User: The target is an HTH iclR-type domain-containing protein from Hyphomicrobiales, possibly just one domain of it.

Target sequence: MNALKLPTKPRPLEAAVSAPAESPLEGAERERYRLFQYHFVQFFVEHLSDVSRVFGGDLQEMLVLAVIGQAYIRADELGRENAPINACRISETTGIPRQTVRRKLQALQRRGWVQQIEGGAWQLTVHEREAAARIDLAELDSRGMERIQKFIRTVKDRL

Starting binder: RRSRRERRRAFRRFLRSLAELFEKIITGSISNEEAKDELEDLLEESKGFGGGFEFIVSFLAKFL

Modelled complex:
């Protein structure tokens, strides 16, 4: 059994000696925080696991799609039909290396969700004003809304 | 009736309202009975969303 020597840390001894007793108000705030934290984390893990399953565990592929999807939504709000974006900009946004982003874009293209246009930029694949990814991911989106509803209901019931 | 754009805006307002309510619950600036009423209103409003692409793209991008 290895005995580890603990590193020397500055001690806030003066703060510890004069620390006041916890007030009832601080205890109530901590309990409300714990209620929210527990149920939000449960929601987050359940939904993230579902998303991961849909993307075959490839969360980088999901992030690349999300960046293109946000660009599409913003363009639609400004009255444009689509929003081409290049791999370099996706790489800057996500922190994923550019060569990896290109591989994810090609995988998303094979899924039928993105396409490369003249000049080398990428955009969502849209048919008859419907994004193919929106159609294919509609059930995942609906399950996410059901999870939000469950989270809201659980917090409401536990108050 | 509602355009897709209007539905997206309504969903963003819903998310903002939910976040503001959670802050009030955590800080204790809302009573438990008031919070339950607002949570019930948000739950009813949430039934109008889903399948909009906005939830997956906007929500997950913020948390991943």
């Amino acid at each position: 059994m290895n005995a580890l020597k603990l590193p020397t840390k500055p001690r806030p001894l003066e703060a510890a000696v004069s620390a006041p007793a916890e007030s009832p108000l601080e205890g109530a705030e901590r309990e409300r925080y714990r209620l929210f934290q527990y149920h939000f984390v449960q929601f987050f893990v359940e939904h993230l696991s579902d998303v991961s399953r849909v993307f075959g565990g490839d969360l980088q592929e999901m992030l690349v799609l999300a960046v293109i999807g946000q660009a599409y939504i913003r363009a639609d709000e400004l009255g444009r039909e689509n929003a081409p974006i290049n791999a370099c900009r996706i790489s800057e946004t996500t922190g994923i290396p550019r060569q990896t982003v290109r591989r994810k874009l090609q995988a998303l293209q094979r899924r039928g969700w993105v396409q490369q246009i003249e000049g080398g930029a990428w955009q969502l694949t849209v048919h008859e004003r419907e994004a193919a990814a929106r159609i294919d991911l509609a059930e995942l989106d609906s399950r996410g809304m059901e999870r939000i509803q469950k989270f809201i209901r659980t917090v409401k019931d536990r108050l | 009736r509602r355009s897709r754009r209007e539905r997206r805006r309504a969903f963003r307002r819903f998310l903002r309202s939910l976040a503001e309510l959670f802050e009030k619950i955590i800080t204790g600036s809302i009573s438990n009975e008031e919070a339950k009423d607002e949570l019930e209103d948000l739950l009813e409003e949430s039934k109008g969303f889903g399948g909009g692409f906005e939830f997956i793209v906007s929500f997950l991008a913020k948390f991943l």

Expert: Every structure and effect on binding here is computed, not measured.

User: In the first trial, would I30->N/E40->A/F53->W be expected to outcompete the starting binder?

Expert: No, it is predicted to lose. It puts a polar residue in a loop, removes a charge from helix 2 and enlarges a ring in helix 3. Neither design docks reliably, so contacts cannot explain the loss. The start remains the reference, the best design so far.

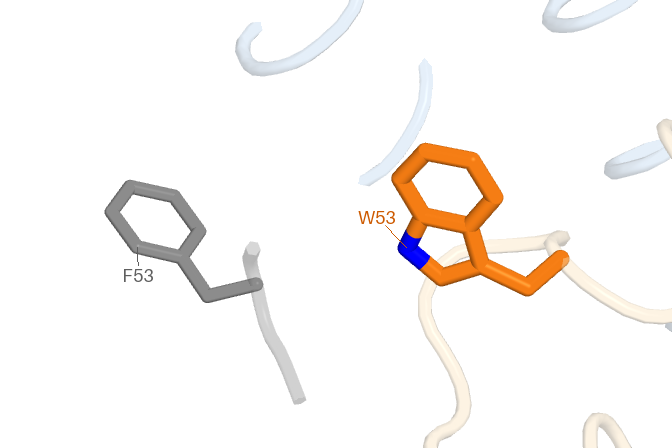
F53->W, with the old binder overlaid on the new pose and the old side chain gray, the new orange; no target residue, otherwise blue, is near enough to draw. Dashes in these pictures mark polar contacts in a single prediction; the text counts only contacts that most of the models share.

User: Does R5->D/R12->L/L43->I make a weaker binder?

Expert: Yes, weaker by prediction. Helix 1 loses two positive charges and helix 2 gains a beta-branched residue, but with the placement still uncertain, none can be singled out.

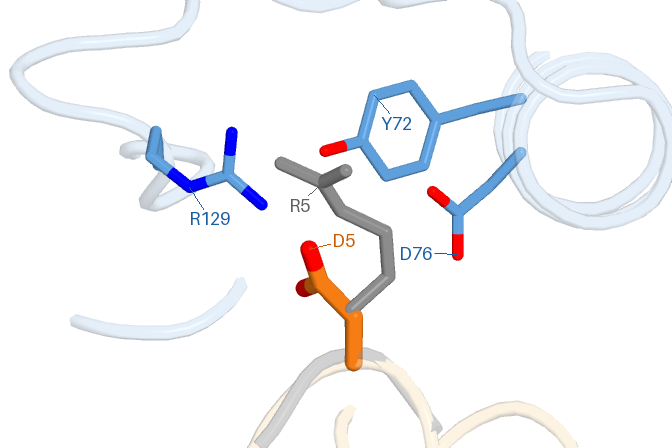
R5->D, old binder overlaid on the new pose, with target Y72, D76 and R129.

User: Is F22->M worth synthesizing for tighter binding?

Expert: No, it is predicted to bind worse here. A flexible chain replaces a rigid ring in helix 1, with no dependable complex to show why that matters.

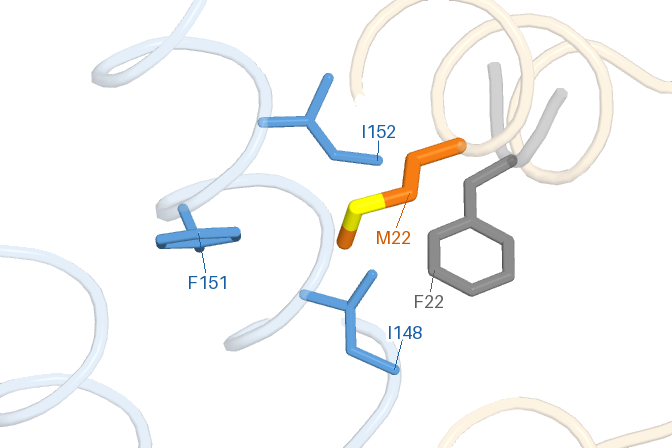
F22->M, old binder overlaid on the new pose, with target I148, F151 and I152.

User: Could I25->V weaken the interaction?

Expert: Yes, the model suggests so. Valine trims a carbon from this helix 1 side chain and leaves the docking unresolved.

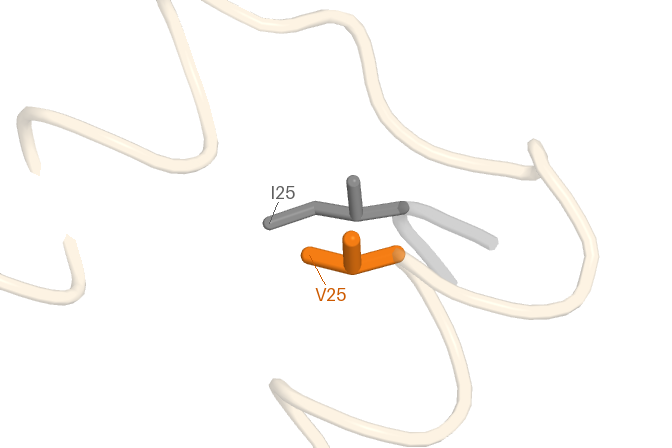
I25->V, old binder overlaid on the new pose, with no target residue in range.

User: Explain what A61->Y does to binding.

Expert: It impairs predicted binding. Helix 3 gains a bulky ring, but there are no trustworthy contacts to interpret.

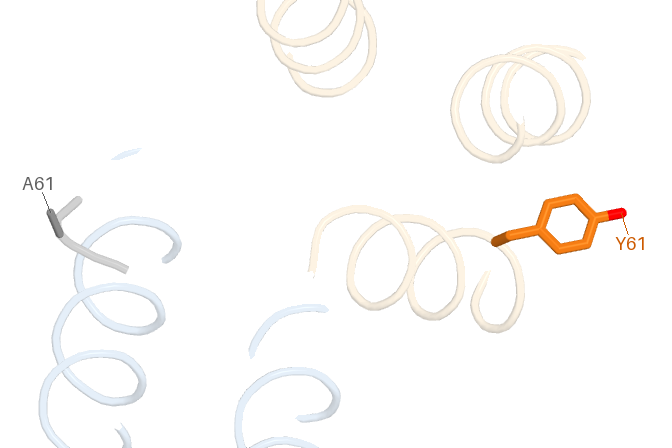
A61->Y, old binder overlaid on the new pose, with no target residue in range.

User: Would R4->P outcompete the reference?

Expert: No, it is expected to lose. Proline removes a charge and restricts the backbone early in helix 1; without a settled complex, either explanation is a guess.

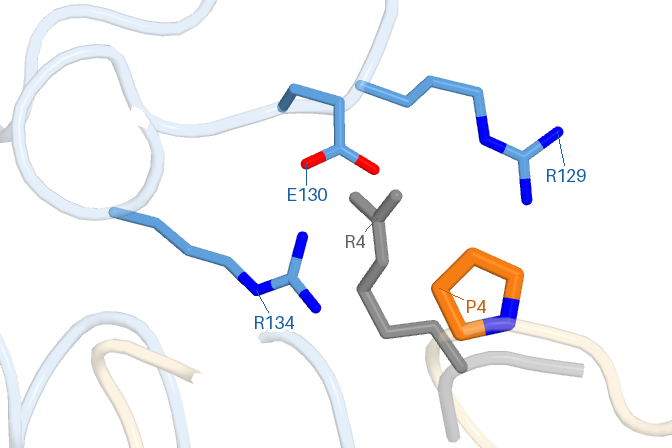
R4->P with target R129, E130 and R134.

User: Is the F14->I variant a weaker binder?

Expert: Yes, according to the model. Isoleucine is smaller and suits a helix somewhat less well, but both placements are too uncertain to establish a cause.

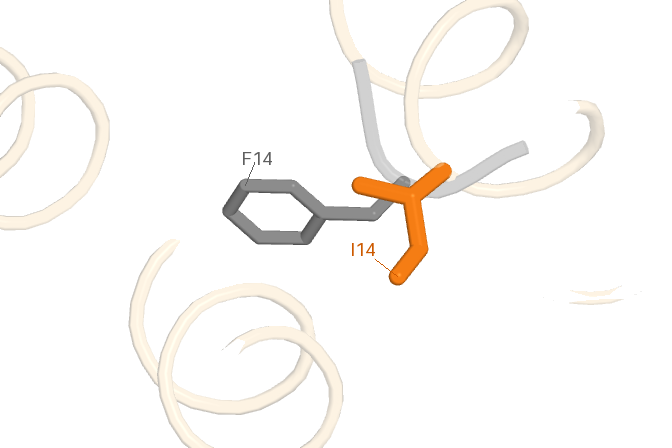
F14->I, old binder overlaid on the new pose, with no target residue in range.

User: Is G52->S worth making?

Expert: Yes, it is predicted to bind better, and it becomes the reference. The binder now docks convincingly. Its S52 only grazes target R134, so the benefit may come from restraining the glycine-rich loop before helix 3.

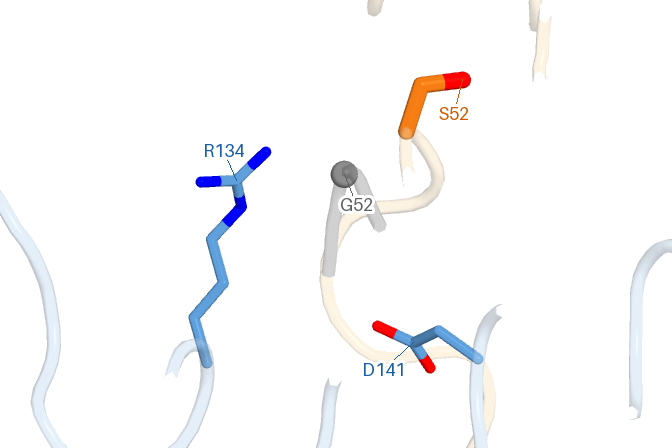
G52->S with target R134 and D141.

User: Could F14->V/F55->L/V57->I weaken the interaction?

Expert: Yes, the predicted loss is large, and the docking becomes unreliable again. In the reference, binder F14 rests against target M145, I148 and I152, the backbone of binder F55 hydrogen-bonds to target D141, and binder V57 brushes target A66. Losing two aromatic rings may leave hydrophobic surface uncovered, though the three effects cannot be separated.

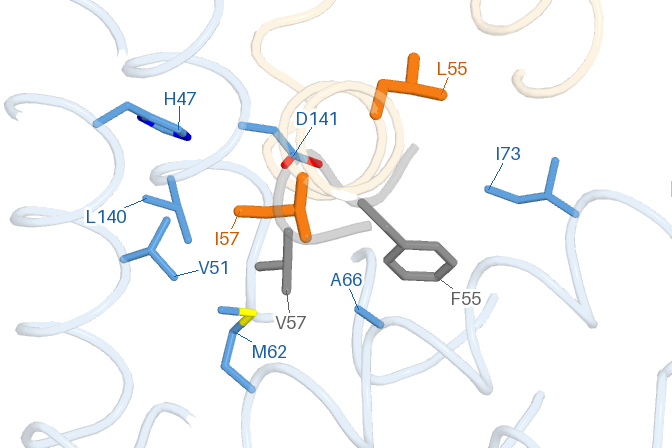
F55->L and V57->I, overlaid on the earlier pose, with target H47, V51, M62, A66, I73, L140 and D141.

User: What does R7->E do to binding?

Expert: It enhances predicted binding and is carried forward. Binder R7, in helix 1, sits near the similarly charged target R134. Glutamate makes no consistent contact at this stage, so relief of repulsion is the likely reason. The gain comes despite lost hydrogen bonds from binder R4, S46 and G51 to target R129, Q149 and S142, respectively.

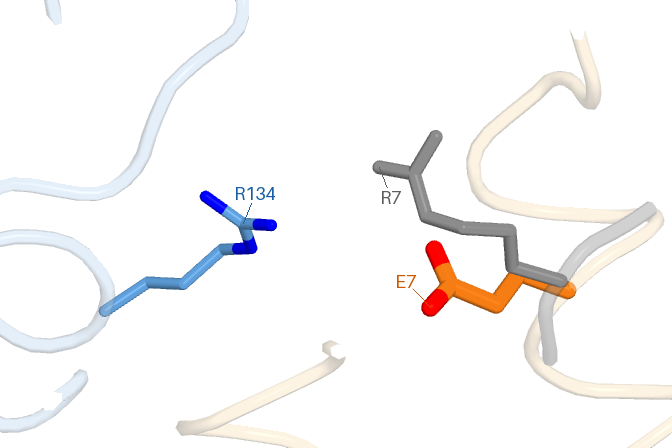
R7->E with target R134.

User: Would F22->L/I26->L/L39->V outcompete the reference?

Expert: No, it is predicted to lose badly, with no reliable docking left. Binder F22 normally lies against target F36, F151 and V155. Binder I26 meets target Y33 and F36 and hydrogen-bonds through its backbone to target R32, while binder L39, in helix 2, covers target I152, V155 and K156. All three replacements are hydrophobic, suggesting that size and shape matter too, but none is tested alone.

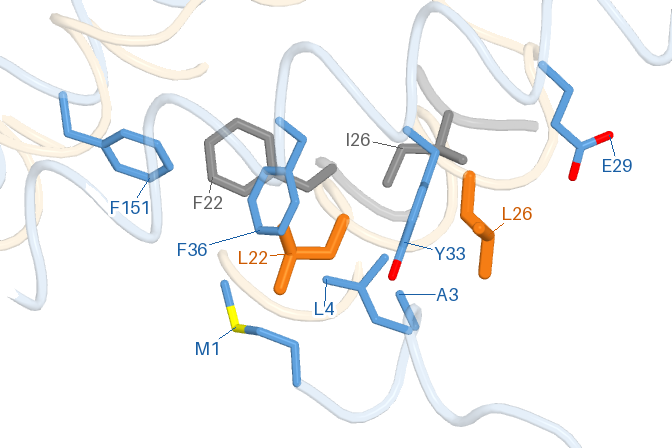
I26->L and F22->L, overlaid on the earlier pose, with target M1, A3, L4, E29, Y33, F36 and F151.

User: Does V57->F make a weaker binder?

Expert: No, a stronger one by prediction, and the new reference. The valine in helix 3 touches target A66, G69 and Q70; phenylalanine keeps A66 and reaches M62 instead of the other two. Binder F53 also gains contact with target L137. The larger ring plausibly fills this hydrophobic site better.

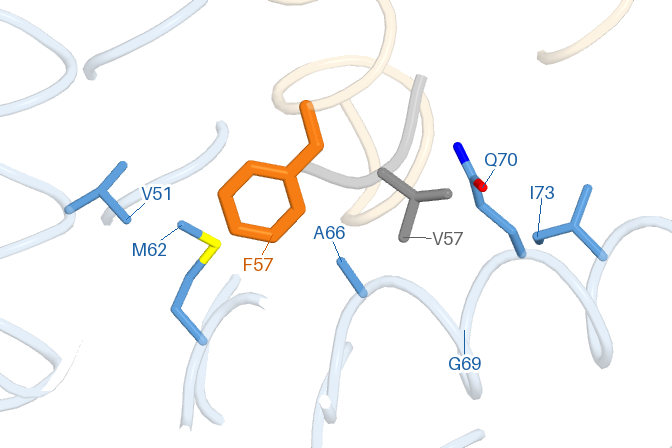
V57->F with target V51, M62, A66, G69, Q70 and I73.

User: Is F22->M/T27->S/L64->F worth synthesizing?

Expert: Yes, it is expected to bind better, and all three substitutions are kept. Binder M22 preserves the contacts with target F36, F151 and V155. Binder S27 still skims target R32 but no longer E29. At the binder's end, L64 has no lasting partner, whereas F64 settles against target F40. That aromatic pairing could explain the gain, but it is not isolated. F22->M alone fares worse in the starting binder, so it may be merely tolerated here.

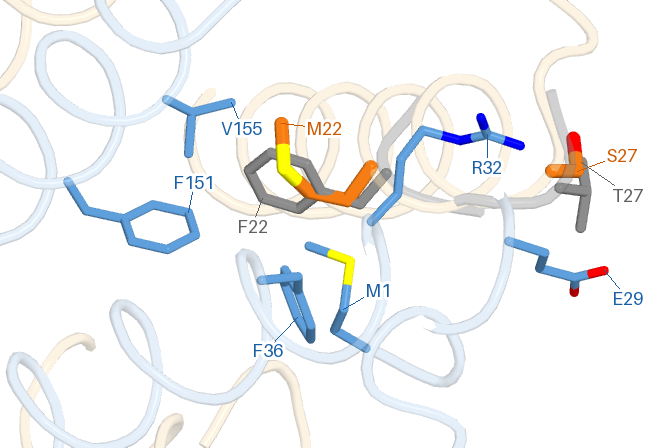
F22->M and T27->S with target M1, E29, R32, F36, F151 and V155.

User: Could G51->T weaken the interaction?

Expert: Unlikely; predicted binding stays similar, so the reference stands. This loop glycine lightly touches target R134, A138, D141 and S142, while threonine leans on S142 alone. One firmer contact may offset several faint ones.

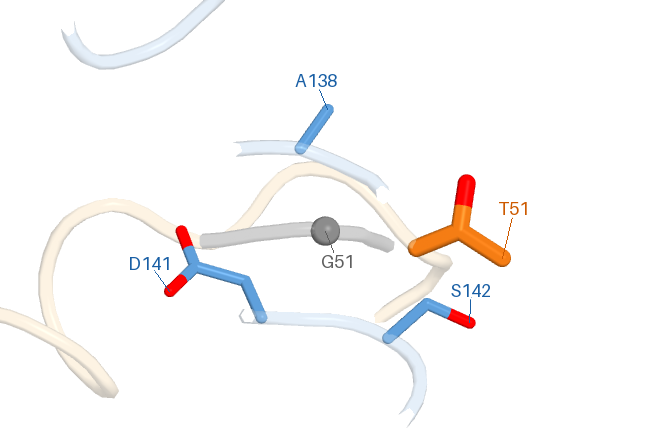
G51->T with target A138, D141 and S142.

User: Explain what L15->V does to binding.

Expert: It leaves predicted binding about unchanged and is not kept. Neither side chain at this helix 1 position consistently meets the target, which may explain the tolerance. Binder F53 and I56 lose their contacts with target L124 and L140, respectively, at no apparent cost.

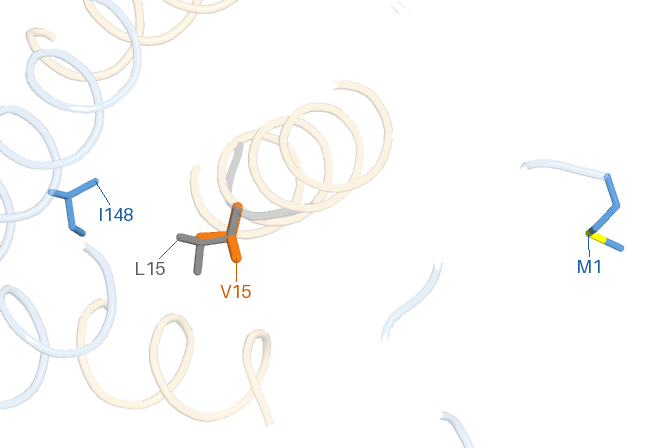
L15->V with target M1 and I148.

User: Would L60->Q outcompete the reference?

Expert: Probably not; they look evenly matched in the model, so leucine stays. It has no regular target partner in helix 3, and glutamine only just reaches target Q70. Binder F57 gains target I73, while binder F53 loses target G69, L124 and A133, apparently a rearrangement without net benefit.

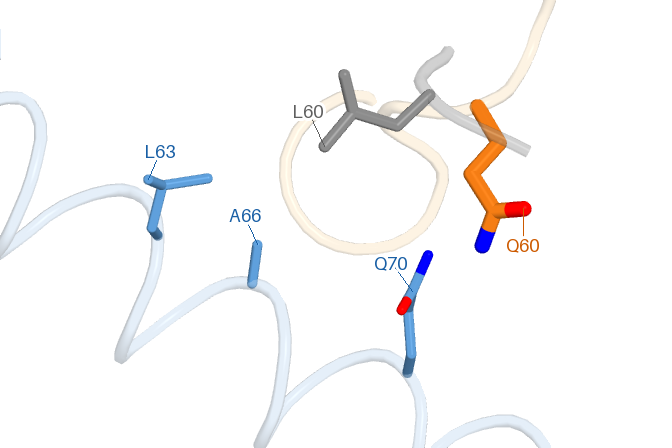
L60->Q with target L63, A66 and Q70.

User: Which design is best overall?

Expert: The one carrying R7->E/F22->M/T27->S/G52->S/V57->F/L64->F. It is predicted to bind far better than the start, with a well-defined interface.

Final binder: RRSRREERRAFRRFLRSLAELMEKIISGSISNEEAKDELEDLLEESKGFGGSFEFIFSFLAKFF

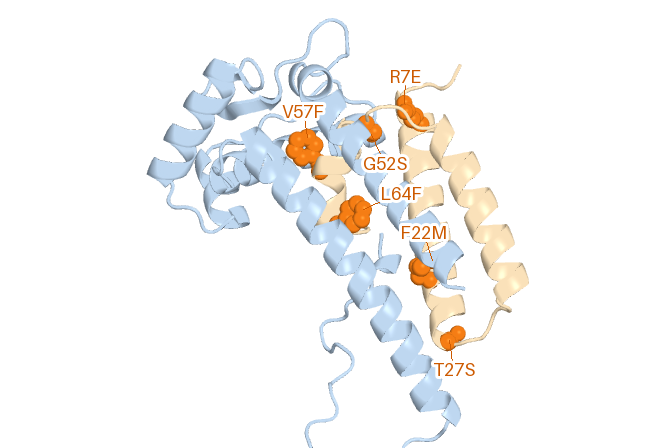
The whole final complex, target pale blue and binder pale orange, with side chains that differ from the start as orange spheres.

User: What does this target want from a binder?

Expert: The predictions favor broad hydrophobic coverage. Binder F11, F14, L18, L39, L43, F49 and F55 cover the target helix running from G144 to K156, while binder M22 and I26 meet target F36 and its neighbors. Aromatic side chains suit binder position 53, against target L124 and A133, position 57, against target L65 and A66 in the final complex, and positions 63 and 64, against target F40.

They also favor complementary charges. In the final model, binder E7 forms a salt bridge with target R134, binder R4 with target E130, binder R5, R8 and R12 with the target's acidic D76/E77 patch, and binder E40 with target K156. These pairings mostly lack individual tests. Serine is preferred to glycine at binder position 52, while positions 15, 51 and 60 tolerate the substitutions tried.

The predictions argue against arginine at binder position 7, beside target R134, and against shrinking or reshaping several hydrophobic interface residues at once, as in the substitutions at 14/55/57 and 22/26/39, which bring the largest computed losses.